# Fitting a nanobody to a Blastopirellula cupin

How does one small binder satisfy both an acidic patch, which needs polar partners to replace its water, and a neighboring spread of greasy side chains? That is the problem posed by this site on a cupin domain protein from Blastopirellula. Every structure and outcome here comes from computational prediction, with no binding measured.

Target sequence: MDIFNLDEVPAFTTKDSSEIRELLSHRNSAIRQQSLAEARIPIGRQTIAHYHKKTEEIYYITQGTAEMKIDGEVQSVTVGDAIAIPPGATHQITNTGAVELRLLCCCAPPYEDHDTVLLED

Starting nanobody: EVQLVESGGGLVQAGGSLGLSCSASGLTIRNEREGWYRQAPGKQREFVARISIEGVTEYADTVKGRFTISRDNAKNTVYLQMNSLKPEDTAVYYCSSVLWPLARYWGQGTLVTVSS

Backbone model:
């Protein structure tokens, strides 16, 4: 049985202390059609604007408040919000709150680096 | 502290070959997208090659068939093999690492000069 606790999964950490934890994917479990990760983003920081060629994504906010941008539309989001990100939609999330932003990232098909296109590329 | 250090640059005659390497510290390249970019004097930095976490490679059309990107995860090192070099390949070559869509890191660059 593939069980991983969030506190036991090592983070990939950036220089500015943003973190990503891959909780379940084809890389560590028997799951093949989707993936689950957690992102943690410090106050005032943001993701790189990007899109996925094939995968659709759900963000679920577990802590904090943020500004979500999808294809130029901007909305405030907070704890308990679920955000749909269709394939090909350019998106970026910014921590606009007073605490570390935490969110779950669900991808179907699973997250793949080669499926991800950064706007700065 | 994250550092990317390029090496292997130098002067080479047209038609020659040169191998670049990029040693990473403070990060594990197994979990990163790795890439090579170049900047000629007076021009914008341009994409040369990249290799995804999954091992998928992409090349700029101007280098396709002549350059090969590879990585050695055990040595935490990325390589760019450059064959059939042309004077137009003269540039400072930079390696780059991307950690998910969260962060991008750059090396300081290594100069490649191709004489005609």
């Amino acid at each position: 049985m593939d069980i991983f606790n969030l506190d036991e999964v090592p983070a990939f950490t950036t220089k500015d202390s943003s973190e990503i934890r891959e909780l379940l994917s084809h890389r560590n479990s028997a799951i093949r059609q989707q993936s689950l990760a957690e992102a943690r983003i410090p106050i005032g920081r943001q993701t790189i604007a990007h899109y996925h060629k094939k995968t659709e994504e759900i963000y679920y906010i577990t802590q904090g408040t943020a500004e979500m941008k999808i294809d130029g539309e901007v909305q405030s989001v907070t704890v308990g919000d679920a955000i749909a990100i269709p394939p090909g939609a350019t998106h970026q999330i910014t921590n606009t709150g007073a605490v570390e932003l935490r969110l779950l990232c669900c991808c179907a098909p699973p997250y793949e680096d080669h499926d991800t296109v950064l706007l700065e590329d | 502290e994250v550092q990317l250090v390029e090496s292997g640059g130098g002067l080479v005659q047209a038609g020659g070959s040169l191998g670049l390497s990029c040693s990473a510290s403070g990060l594990t390249i197994r979990n990163e997208r790795e890439g090579w970019y170049r900047q000629a004097p007076g021009k914008q930095r341009e994409f040369v090659a990249r290799i995804s976490i999954e091992g998928v490679t992409e090349y700029a059309d101007t280098v396709k068939g002549r350059f090969t990107i590879s990585r050695d995860n055990a040595k935490n090192t990325v390589y760019l093999q450059m064959n059939s070099l042309k004077p137009e390949d003269t540039a400072v070559y930079y390696c780059s690492s991307v950690l998910w869509p969260l962060a991008r890191y750059w090396g300081q660059g290594t100069l490649v000069t191709v004489s005609s």

Numbering runs sequentially along each chain, without an antibody scheme. Target residues are always labelled as such; all others belong to the nanobody. Each mutant is built on, and compared with, the working design, the best so far.

## The binding loops and the target's strands

Q: What does Ser52Glu + Leu99Met + Leu102Phe do?

A: It is computed to be strongly unfavorable, and no reliable pose emerges. Ser52 in CDR2 originally lies against target Asp113 and His114, while the CDR3 leucines cover target residues including Phe12 and Ile20. A glutamate beside an aspartate may be repelled, but any of the three mutations could be responsible.

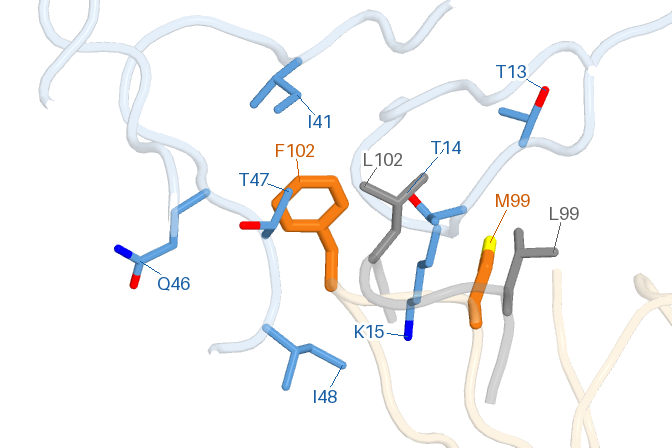
Leu102Phe and Leu99Met overlaid on the earlier pose near target Thr14 and Ile48, with old side chains gray, new ones orange and target residues blue. Throughout, dashed lines are the polar contacts of just the one model drawn; the discussion ignores those that don't recur across predictions.

Q: How does Asn31Ile fare in CDR1?

A: It is predicted to be very harmful. Asn31 rests on target Phe12, seemingly a natural partner for isoleucine, yet the model can no longer place the nanobody with confidence. The contacts do not explain why.

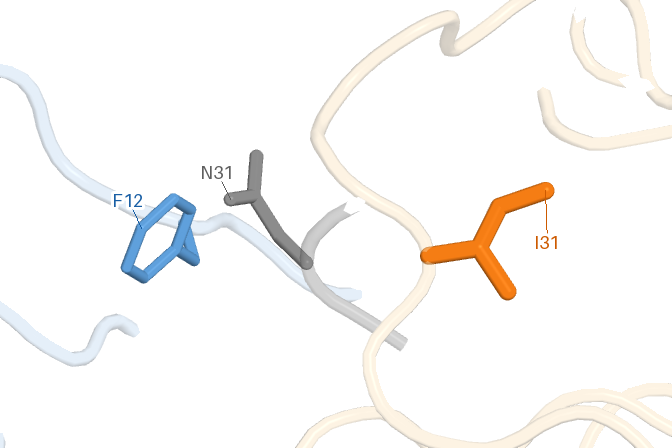
Asn31Ile overlaid on the earlier pose beside target Phe12.

Q: What about Pro101Ile + Leu102Val + Tyr105Phe in CDR3?

A: This mutant underperforms in silico. Ile101 keeps proline's backbone hydrogen bond to target Ile48 and adds contact with target Thr47. However, Leu99, Val102 and Ala103 are all out of contact with target Thr14, and Phe105 lacks tyrosine's hydrogen bond to the target Lys15 backbone. Those losses may outweigh the gain.

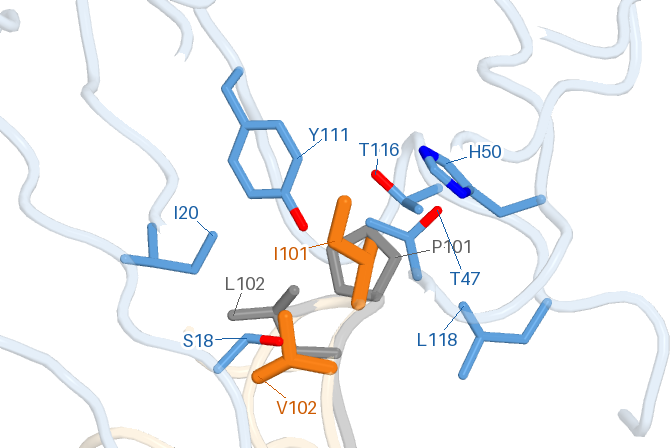
Pro101Ile and Leu102Val with target Ser18, Ile20, Thr47 and His50.

Q: And Ile53Thr + Pro101Trp?

A: The pair is computed to be favorable and becomes the working design. Thr53 preserves isoleucine's contacts with target Asp113. Trp101 keeps the backbone bond and the contact with target His50, and also reaches target Ile20, Ala39, Thr47 and Cys105. Its neighbor Trp100 trades target Phe12 for Ala37. The large ring plausibly fills space that proline left empty, though neither mutation is tested alone.

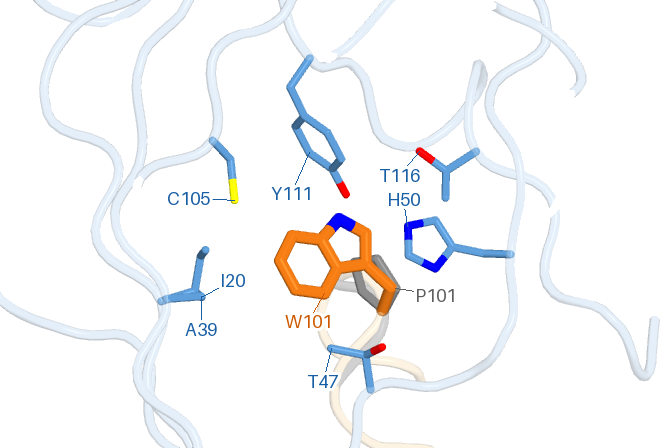
Pro101Trp among target Ile20, Ala39, Thr47, His50 and Cys105.

Q: What follows from Thr53Gln + Trp101Asn + Arg104Tyr?

A: The mutant falls far short in silico. Gln53 maintains the contacts with target Asp113. Asn101 hydrogen-bonds to target His50 but gives up most of tryptophan's packing, while Tyr104 exchanges a salt bridge with target Asp121 for contact with target Ile48 and Leu118. Either sacrifice could be costly.

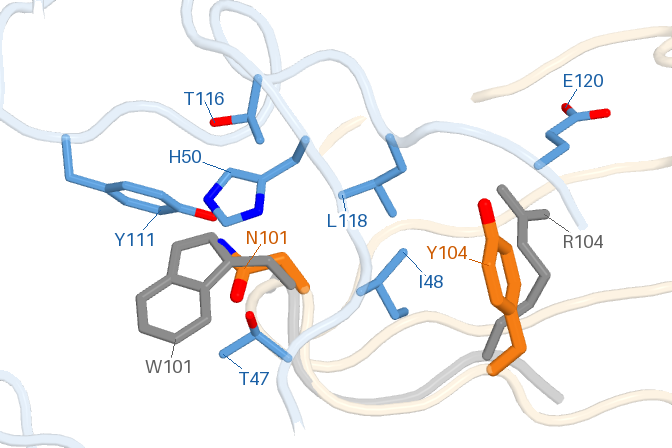
Trp101Asn and Arg104Tyr near target Ile48, His50 and Leu118.

## The acidic patch and the Phe12 loop

Q: How does Arg33Tyr + Leu102His + Tyr105Trp compare?

A: It is predicted to be severely harmful, leaving the docking uncertain. Arg33 in CDR1 forms salt bridges with target Asp113 and Asp121, which tyrosine cannot reproduce. The mutant also puts a polar ring where Leu102 meets target Ile20 and a bulkier one by target Lys15, so the cause stays open.

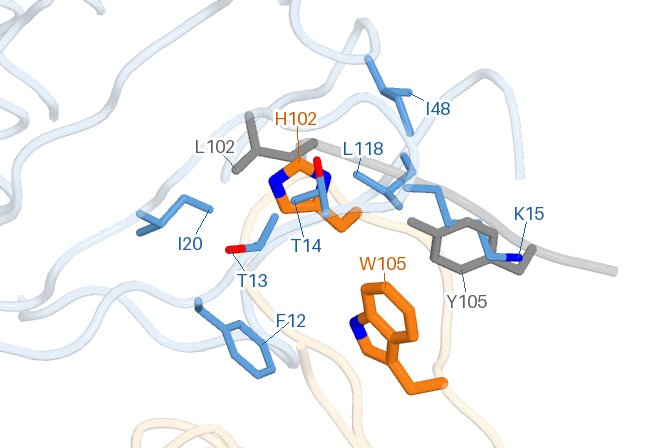
Leu102His and Tyr105Trp near target Phe12, Lys15 and Ile20.

Q: What happens with Asn31Leu + Leu99Met?

A: The computed effect is highly unfavorable. Both original residues touch target Phe12, and their replacements yield no trustworthy pose. Evidently, offering that ring hydrophobic neighbors is not enough.

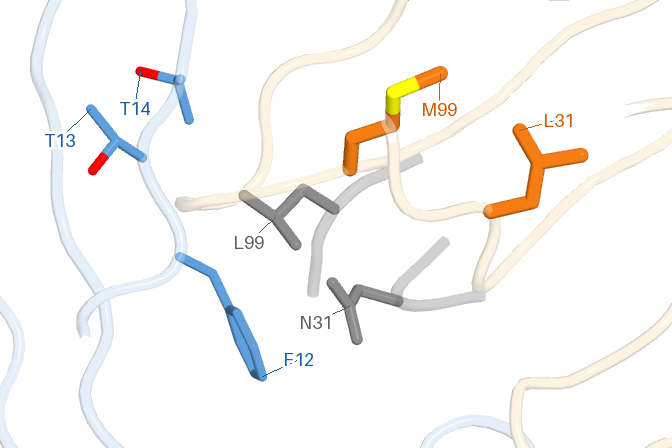
Leu99Met and Asn31Leu overlaid on the earlier pose near target Phe12, Thr13 and Thr14.

Q: Where does Ser52Lys + Trp100Thr land?

A: Far below the working design in silico, with no dependable binding geometry. Lysine might seem suited to target Asp113, but threonine is too small to span target Ile20, Glu22, Ala37 and Tyr111 as Trp100 does. Losing that ring is a plausible cause, though lysine may contribute.

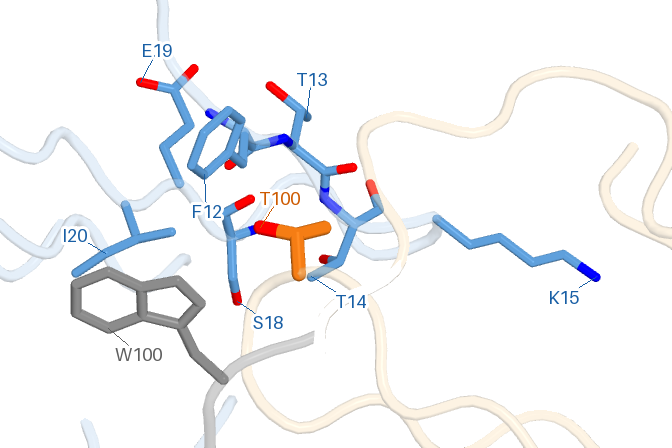
Trp100Thr overlaid on the earlier pose near target Phe12, Ser18 and Ile20.

Q: What does Arg33His do by itself?

A: It is predicted to be very harmful. Histidine still touches target Asp113, but arginine's salt bridges disappear, along with its hydrogen bonds to the backbone of target Asp113 and Thr116. Framework Tyr37 also loses its bond to target Asp121. A shorter, mostly neutral side chain apparently cannot tie this acidic patch together.

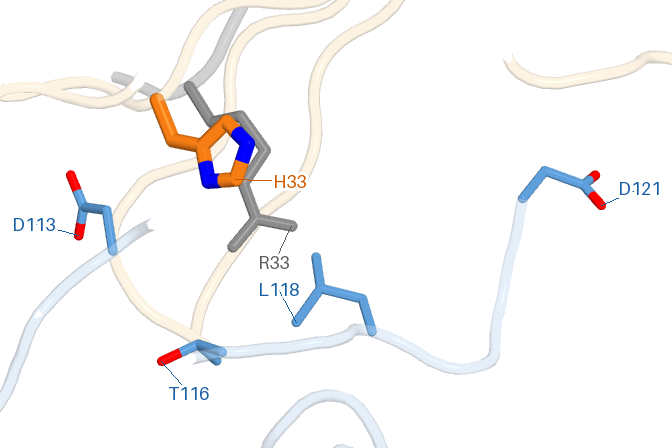
Arg33His with target Asp113, Thr116, Leu118 and Asp121.

## CDR2 and the edge of CDR3

Q: What is the effect of Ser52Glu + Thr53Lys + Ala103Trp?

A: The combination is computed to be strongly unfavorable. Lys53 gains a salt bridge to target Asp113 but loses threonine's backbone bond. Glu52 brings a like charge close to that aspartate, and Glu54 loses its bond to it. Trp103 extends alanine's contact with target Thr14 to target Lys15 and Asp16.

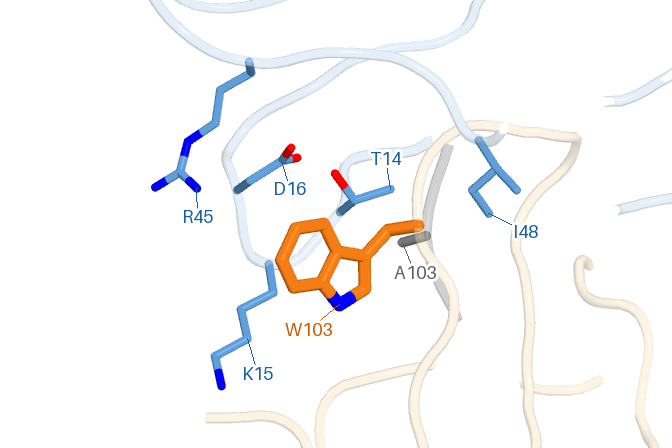
Ala103Trp, from the triple mutant, near target Thr14, Lys15 and Asp16.

Q: And Ala103Trp alone?

A: It is predicted to be harmless but no improvement, so Ala103 stays. Tryptophan makes the same added contacts, perhaps gaining little from such charged neighbors. This points to the CDR2 mutations as the trouble in the previous mutant.

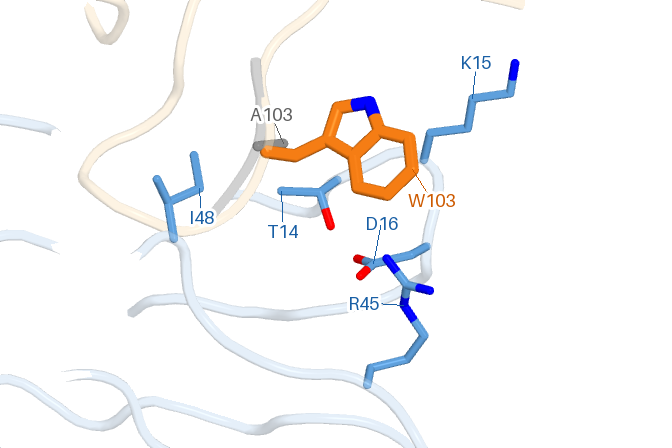
Ala103Trp alone, near target Thr14, Lys15 and Asp16.

Q: How does Ser52Tyr perform?

A: It outperforms the working design in silico and is carried forward. Tyrosine touches target Asp113 and His114 just as serine did, so no new partner explains the gain. Its flat ring may cover them more fully without adding charge.

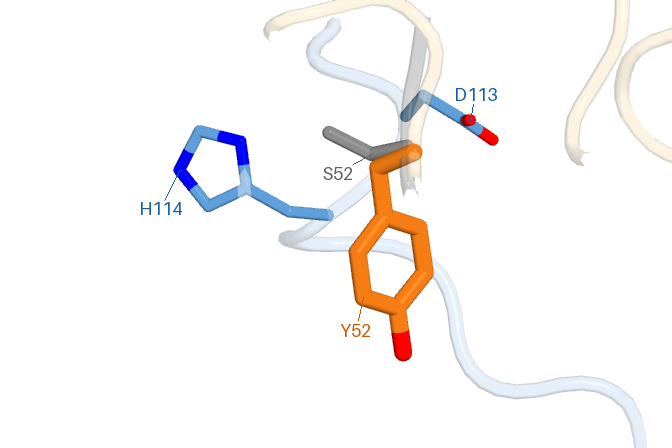
Ser52Tyr against target Asp113 and His114.

## CDR1 and its surroundings

Q: What does Glu32Phe do?

A: It is computed to be neutral and is not adopted. Neither glutamate nor phenylalanine makes lasting contact with the target here.

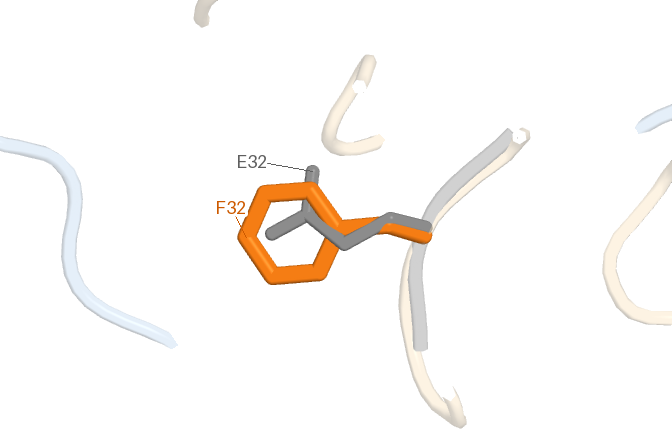
Glu32Phe, with no target residue near enough to draw.

Q: What about Asn31Phe + Glu32Phe + Leu99Phe?

A: Together they are predicted to be helpful, giving a new working design. Phe31 leaves target Phe12 while Phe32 moves onto it, and Phe99 retains leucine's contacts with target Phe12 and Ile20. Leu27 and Tyr105 also close in on target Phe12, suggesting an aromatic-rich cluster around that ring. Since Glu32Phe alone is neutral, the gain appears to need at least one of its companions.

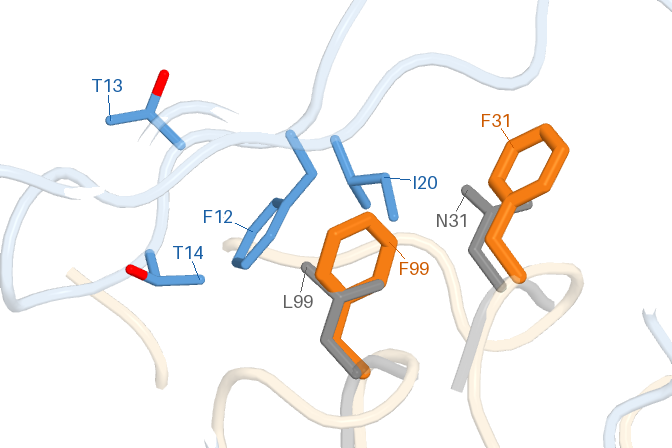
Leu99Phe and Asn31Phe near target Phe12, Thr14 and Ile20.

## Around target Asp121 and His114

Q: What comes of Arg50Glu + Ala103Leu?

A: The pair underperforms in silico. Arg50 in CDR2 forms a salt bridge with target Asp121, whereas glutamate makes no stable contact. Leu103 adds a contact with target Lys15. Because position 103 tolerated tryptophan earlier, the charge reversal is the likelier cause.

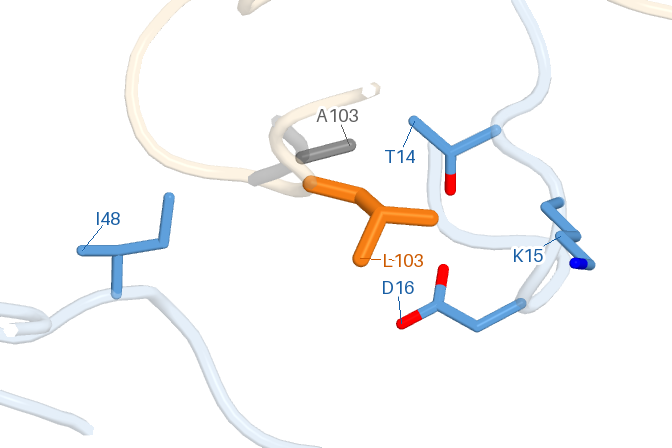
Ala103Leu near target Thr14, Lys15 and Asp16.

Q: How does Glu54Leu + Tyr105Gly turn out?

A: It is computed to be very unfavorable. Although Glu54 sits near the like charges of target Glu112 and Asp113, it hydrogen-bonds to target His114 and the nearby backbone; leucine only grazes that histidine. Gly105 gives up target Phe12 and the bond to target Lys15, and Leu27 and Phe32 leave target Phe12 too. Both regions weaken in the model, so neither mutation can be singled out.

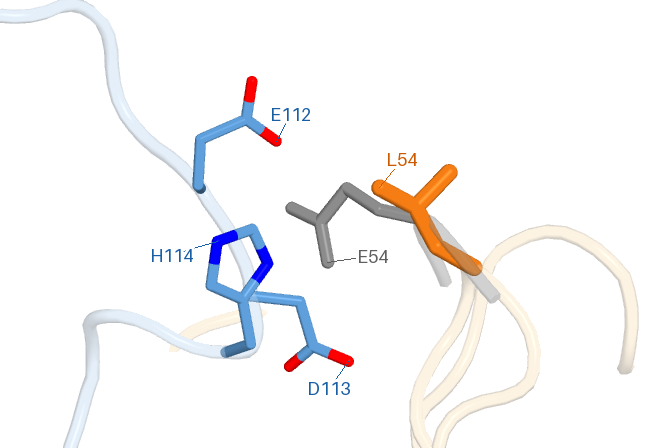
Glu54Leu beside target Glu112, Asp113 and His114.

Q: What does Tyr52Leu do?

A: It is predicted to be highly harmful. Leucine still meets target Asp113 and His114, but Val56 slips off target His114 and Glu54 off target Glu112. A branched, wholly nonpolar side chain may suit this polar surface less well than either serine or tyrosine.

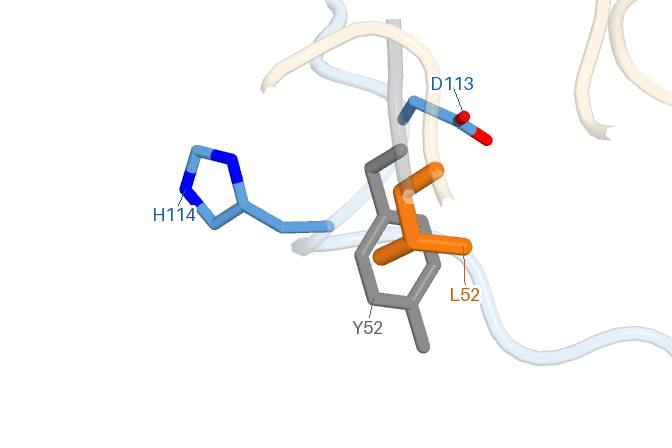
Tyr52Leu against target Asp113 and His114.

## What this target wants

The best design carries Asn31Phe + Glu32Phe + Ser52Tyr + Ile53Thr + Leu99Phe + Pro101Trp. It far outperforms the starting nanobody in silico, with a confidently predicted interface.

Final sequence: EVQLVESGGGLVQAGGSLGLSCSASGLTIRFFREGWYRQAPGKQREFVARIYTEGVTEYADTVKGRFTISRDNAKNTVYLQMNSLKPEDTAVYYCSSVFWWLARYWGQGTLVTVSS

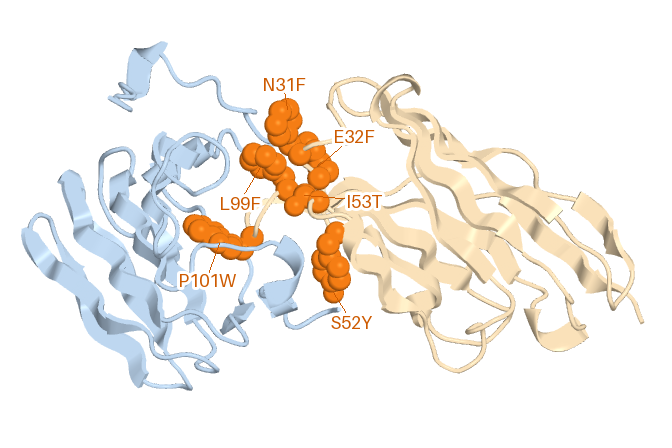
The final complex, with the target pale blue, the nanobody pale orange and mutated side chains as orange spheres.

At the acidic patch, the predictions favor arginine at 33 to bridge target Asp113 and Asp121, and tyrosine at 52 against target Asp113 and His114. Single mutants support both choices. Combined mutants also suggest keeping Arg50 and Arg104 for target Asp121, and Glu54 for its hydrogen bonds.

Across the target's strands, the predictions favor large rings at 100 and 101. Around target Phe12, they favor Phe32, Phe99 and Tyr105, in a design that also carries Phe31. These preferences all rest on mutations made in groups.

The predictions argue against shrinking the tryptophans, removing arginine's charge, placing leucine or a charged residue at 52, and putting isoleucine or leucine at 31. Extra bulk at 103 adds contacts with no computed benefit.